Student: A tryptophan on a strand marks this site on the autoproteolytic subunit of error-prone DNA polymerase V from Pseudomonadota. Here is the target: MVQGTVRAGFPSPADDFSVKRHDLNELLITHPSATFFWRVRGTSMLAAGIADGDILVVNRALVPHHGDIVVAEVDNDFTVKYLHKRAGRVKLRAADPTFPDIVFEDAEAQRLVVVGVVTSTIKRFR

And the starting nanobody: QVQLQESGGGLEQAGDSLRLSCAASGLTFSNQPAGWFRQAPGKEREFVAYIIWSGGSTYYTNSVKGRFTISRDNAKNTVYLQMNSLKPEDTAVYYCARSLFYGRLKKEEDYDYWGQGTQVTVSS

Predicted structure:
Amino acid sequence: MVQGTVRAGFPSPADDFSVKRHDLNELLITHPSATFFWRVRGTSMLAAGIADGDILVVNRALVPHHGDIVVAEVDNDFTVKYLHKRAGRVKLRAADPTFPDIVFEDAEAQRLVVVGVVTSTIKRFR
Amino acid sequence: QVQLQESGGGLEQAGDSLRLSCAASGLTFSNQPAGWFRQAPGKEREFVAYIIWSGGSTYYTNSVKGRFTISRDNAKNTVYLQMNSLKPEDTAVYYCARSLFYGRLKKEEDYDYWGQGTQVTVSS
């Protein structure tokens, strides 16, 4: 059996991603083939091997767990961070400790929208 | 080749409204993110707004928030900018743009395709 290594032409999301104000549960539920490509801007995840300009493979069908790298929407902006989800506490943490954690207290948990789980990064040299 | 064509620009008075349109042709991916930028005389081109998905995930520069609305019609491959409560400082050439990738789309380098621009002039 031949195992594939790198797959060129990762599929874009099958349909337009529509984020409604109270569809958070729908965003977290497994969707067939809900994979899309996200261009990285910034260096907060460089120590995790994610550099500015990289293309992330993001899967919306996965349930985010503690320790996952996620694309998240916070305060009308997007970020790529580790998800820290333990003991009822939710944080977004950069791979670089010089970046501050983004902490969500119980009342603030709903202002975090996890767009999807990052499953791989694609480095383009051209 | 992907081509973007803005339309709907013109001369308006302060307080009026105007809707810009950006039709795309040659796009393989009609659902890709879109943005609007503008360039006032003597200034650098600046970000105005982007839309990632239909019906959501929009972002606006502070000077237009609450007055401008970006929207899209994927069936027509068209993106719109509804500009209400126009001010003289909104005078600029307005450019639409499209990105191949999702992301934080606030800078020119985040976009892969650009239109030719349409002039909006707002008199006091």

Tutor: That is the target's Trp38, near its aromatic Phe36 and Phe78 and charged Arg39, Arg41 and Asp77. Numbering runs sequentially along each chain, and every swap is in the binder. All structures and outcomes here are computed, and none comes from an assay.

Student: Is Tyr102→Arg + Lys106→Gly, in CDR3, worth pursuing?

Tutor: No, predicted binding is far worse, with no reliable pose. Tyr102 normally rests against the target's Phe36 and Trp38, making backbone hydrogen bonds with Phe37 and Arg39. Lys106 forms a salt bridge with the target's Asp77. Either loss could be responsible.

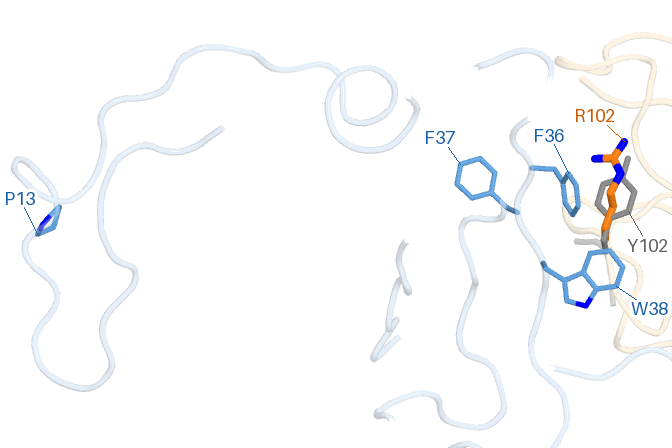
Tyr102→Arg near the target's Phe36, Phe37 and Trp38, with the old side chain gray, the new orange and target residues blue. Here and below, any dashes link polar atoms that lie close in one sampled model; only those that persist from model to model count as bonds in the text.

Student: How does Ala34→Ser + Arg104→Asn rate?

Tutor: It is predicted to help, and becomes the parent sequence. Position 34, in CDR1, makes no lasting contact either way. In CDR3, Arg104's salt bridge to the target's Asp77 and packing on Phe78 give way to glancing contacts. That doesn't explain the gain, and neither swap can be credited alone.

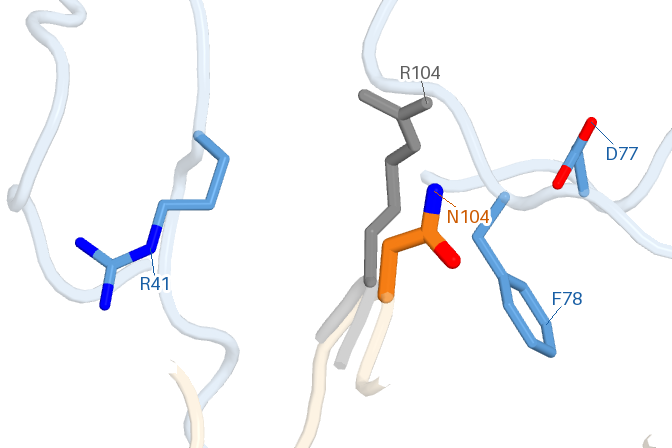
Arg104→Asn beside the target's Arg41, Asp77 and Phe78.

Student: Is Tyr50→Phe, in CDR2, harmful or helpful?

Tutor: Helpful in the model, so it is carried forward. Both rings only graze the target's Phe78, and binder Tyr59 loses contact with the target's Asn76. Shedding a hydroxyl may suit an aromatic neighbor, but the contacts show no clear cause.

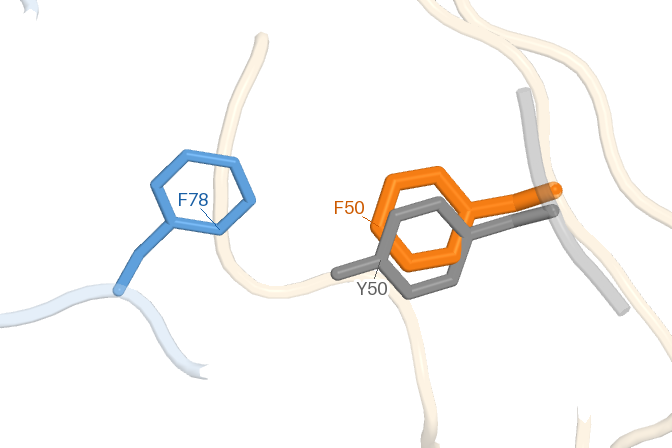
Tyr50→Phe beside the target's Phe78.

Student: What does Trp53→Val + Tyr102→Thr do to affinity?

Tutor: It sharply lowers predicted affinity, leaving no dependable pose. Trp53, in CDR2, lies against the target's Phe36, Arg60 and Val115, so it shares Phe36 with Tyr102. Small branched side chains probably cannot cover that surface, though their effects can't be separated.

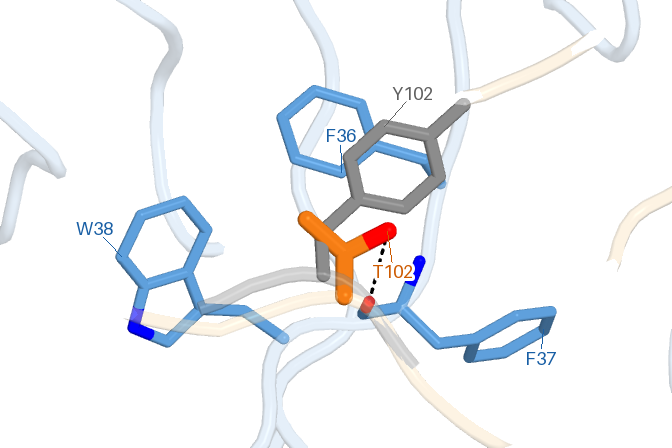
Tyr102→Thr near the target's Phe36, Phe37 and Trp38.

Student: Is Ser30→Gly worth pursuing?

Tutor: Not for binding, which is predicted to be about the same. Neither residue at this CDR1 position steadily touches the target, and serine stays.

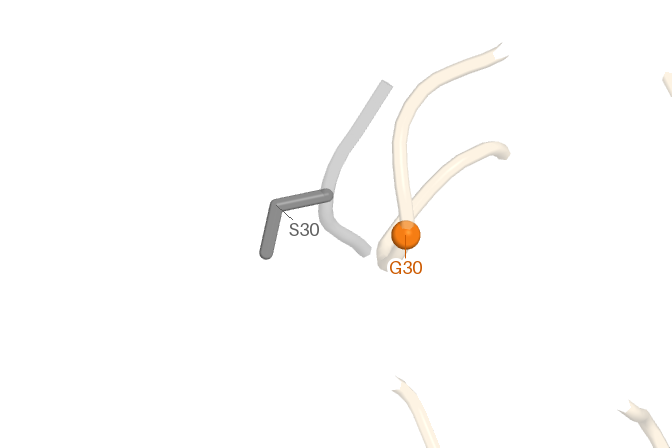
Ser30→Gly, with no target residue close enough to draw.

Student: How would you rate Tyr59→Gly?

Tutor: It hurts predicted binding badly. This CDR2 tyrosine hydrogen-bonds to the target's Glu73 and nestles against Glu73 and Phe78. Glycine does neither, and binder Trp53 and Asn104 also lose packing, suggesting that the tyrosine steadies the wider interface.

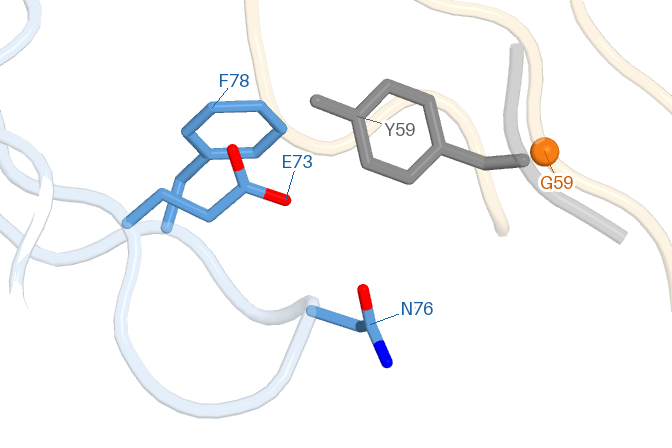
Tyr59→Gly near the target's Glu73, Asn76 and Phe78.

Student: Does Asn104→Tyr harm or help the complex?

Tutor: Neither; it is computed to be roughly neutral, so asparagine remains. The ring extends contact from the target's Phe78 to Trp38, Val40 and Arg41. However, binder Glu109 loses its backbone hydrogen bond to Arg41, and binder Lys107 approaches that like charge. These changes may cancel.

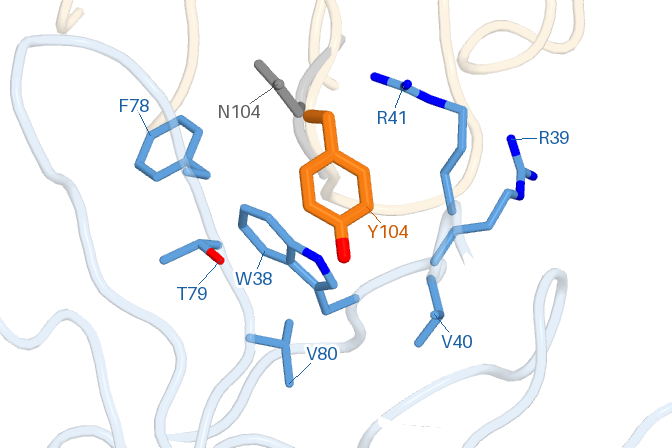
Asn104→Tyr among the target's Trp38, Val40, Arg41 and Phe78.

Student: What happens to affinity with Tyr102→Trp?

Tutor: Predicted affinity falls. Tryptophan keeps the backbone bonds and packing and also reaches the target's Arg60, but binder Trp53 loses the target's Phe36. The larger ring may crowd its neighbor.

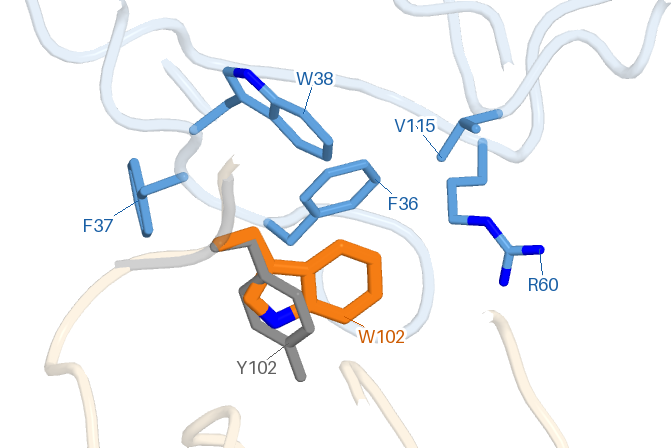
Tyr102→Trp near the target's Phe36, Trp38 and Arg60.

Student: Is Gly103→Ala worth taking further?

Tutor: No, it is expected to bind worse. Both residues merely brush the target's Trp38, Arg39 and Phe78, while binder Phe50 replaces Asn104 against Phe78. This CDR3 position may need glycine's small size or backbone freedom.

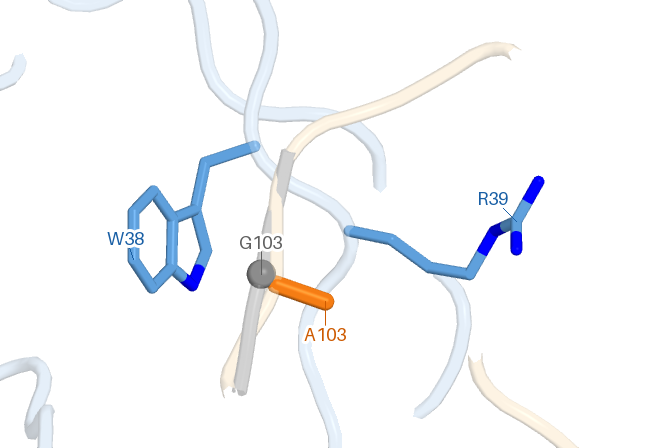
Gly103→Ala beside the target's Trp38 and Arg39.

Student: Your rating for Tyr59→Val + Asn104→His?

Tutor: It hurts greatly in the prediction. Valine loses the target's Glu73 and Phe78. Histidine trades Phe78 for packing on the target's Arg41 and a hydrogen bond to Asp77, while binder Lys106 loses its bond to the target's Asn76 backbone. The earlier glycine result casts suspicion on position 59, but histidine isn't tested alone.

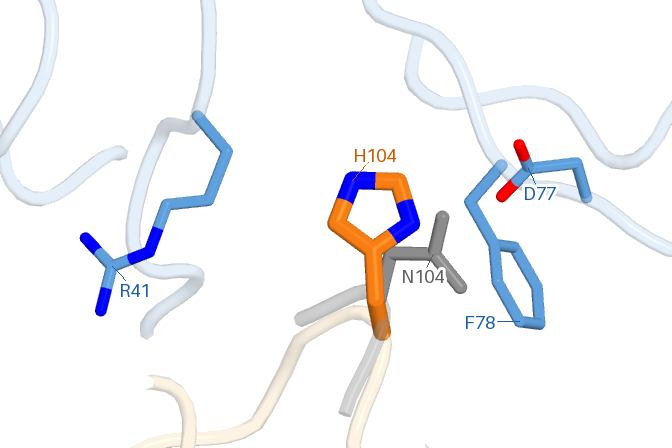
Asn104→His near the target's Arg41, Asp77 and Phe78.

Student: Is Leu105→Gly helpful or harmful?

Tutor: Helpful, by prediction, and it joins the parent sequence. Neither residue holds a contact with the target. Binder Tyr59 and Glu109 gain packing on the target's Asn76 and Arg41 respectively, while binder Lys106 loses its salt bridge to Asp77. Glycine perhaps lets CDR3 settle differently.

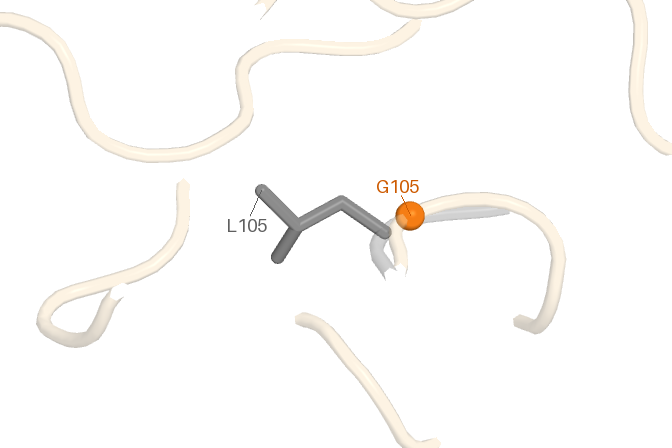
Leu105→Gly, with no target residue near enough to show.

Student: What does Tyr102→Asn do to affinity?

Tutor: It lowers modelled affinity steeply. Asparagine keeps the contacts and even adds a hydrogen bond to the target's Phe37 backbone. Yet binder Trp53 loses the target's Trp38 and Val115, and binder Tyr59 its bond to Glu73. A small polar group seems a poor substitute for the ring.

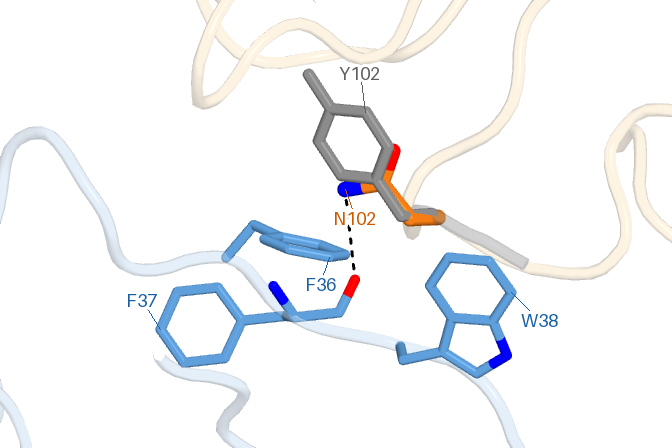
Tyr102→Asn beside the target's Phe36, Phe37 and Trp38.

Student: Is Ser30→Gly worth pursuing in this parent sequence?

Tutor: Predicted binding is again essentially unchanged. The position still has no stable target contact, and serine is retained.

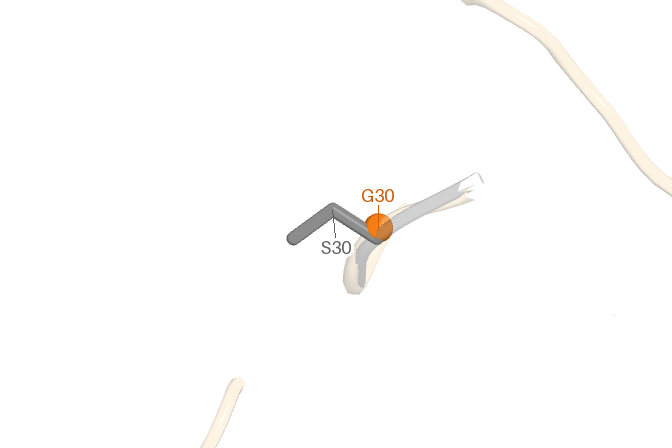
Ser30→Gly, with no target residue within drawing range.

Student: How does Asn104→Asp rate?

Tutor: Neutral in the model, and it isn't kept. A hydrogen bond to the target's Asp77 becomes a meeting of like charges. Packing on the target's Phe78 and binder Lys106's restored salt bridge to Asp77 may compensate.

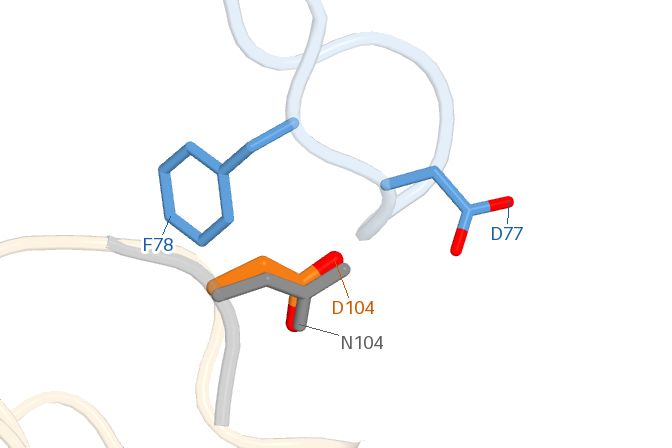
Asn104→Asp beside the target's Asp77 and Phe78.

Student: Is Tyr102→Phe harmful or helpful?

Tutor: Harmful, the prediction says. The ring's packing and the backbone bonds persist, but binder Trp53 loses the target's Phe36 and Trp38, and binder Glu109 its packing on Arg41. The hydroxyl has no evident bonding partner, so why it matters is unclear.

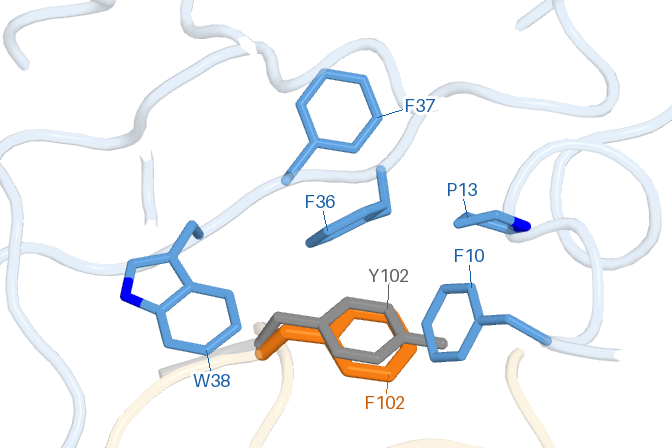
Tyr102→Phe near the target's Phe36, Phe37 and Trp38, with the old binder laid onto the new pose.

Student: How does Asp110→Trp affect affinity?

Tutor: Predicted affinity drops heavily, and no convincing pose emerges. This CDR3 aspartate forms a salt bridge with the target's Arg41 and a backbone hydrogen bond with Arg39. A bulky, uncharged ring probably suits that positive patch poorly.

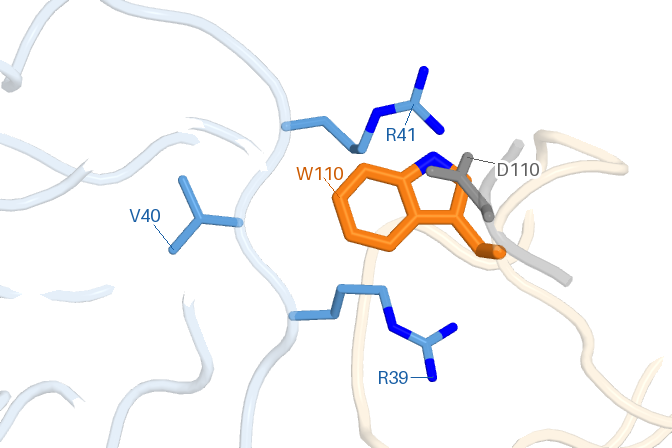
Asp110→Trp near the target's Arg39, Val40 and Arg41.

Student: Is Gly103→Leu worth pursuing?

Tutor: No, it is expected to bind far worse, without a trustworthy pose. Glycine sits lightly by the target's Trp38 and Arg39. Leucine costing more than alanine does suggests there is little room.

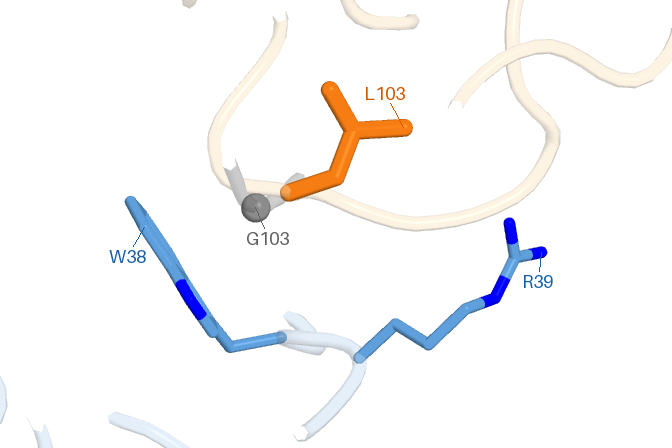
Gly103→Leu beside the target's Trp38 and Arg39.

Student: How would you rate Phe50→Leu + Phe101→Tyr?

Tutor: It hurts predicted binding severely. Leucine loses the faint contact with the target's Phe78. In CDR3, Phe101 leans on the target's Arg39, Ile55 and Arg124; tyrosine keeps the first two and hydrogen-bonds to Arg124 instead. The contacts don't explain so large a drop or show which swap causes it.

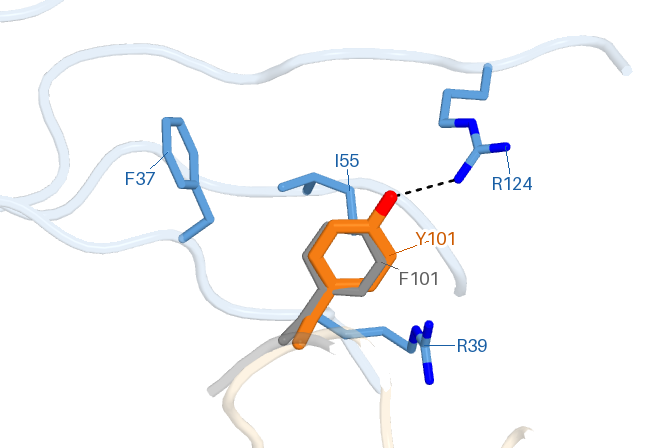
Phe101→Tyr among the target's Phe37, Arg39, Ile55 and Arg124.

Student: Which design is best overall?

Tutor: The one carrying Ala34→Ser + Tyr50→Phe + Arg104→Asn + Leu105→Gly. It is predicted to bind far better than the start, with moderate confidence in its interface: QVQLQESGGGLEQAGDSLRLSCAASGLTFSNQPSGWFRQAPGKEREFVAFIIWSGGSTYYTNSVKGRFTISRDNAKNTVYLQMNSLKPEDTAVYYCARSLFYGNGKKEEDYDYWGQGTQVTVSS

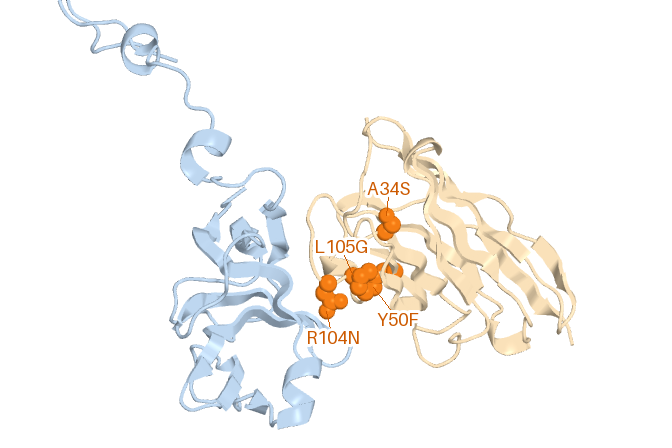
The final complex, with the target pale blue, the binder pale orange and side chains that differ from the start as orange spheres.

Student: So what does this target want?

Tutor: The predictions favor an aromatic core. Binder Tyr102 pairs with the target's strand and covers Phe36 and Trp38, and no replacement tried matches it. Binder Tyr59 supplies a ring for the target's Phe78 and a hydrogen bond for Glu73. Trp53 and Phe101 add packing, though neither is tested alone.

The target's Arg39 and Arg41 suit acidic partners, with binder Asp110 forming a salt bridge to Arg41 and Asp112 one to Arg39. The models also prefer binder phenylalanine at 50 and glycine at 103 and 105, while 104 tolerates asparagine, aspartate or tyrosine. They argue against stripping the rings from 59 or 102, adding bulk at 103, or trading Asp110's charge for a large ring.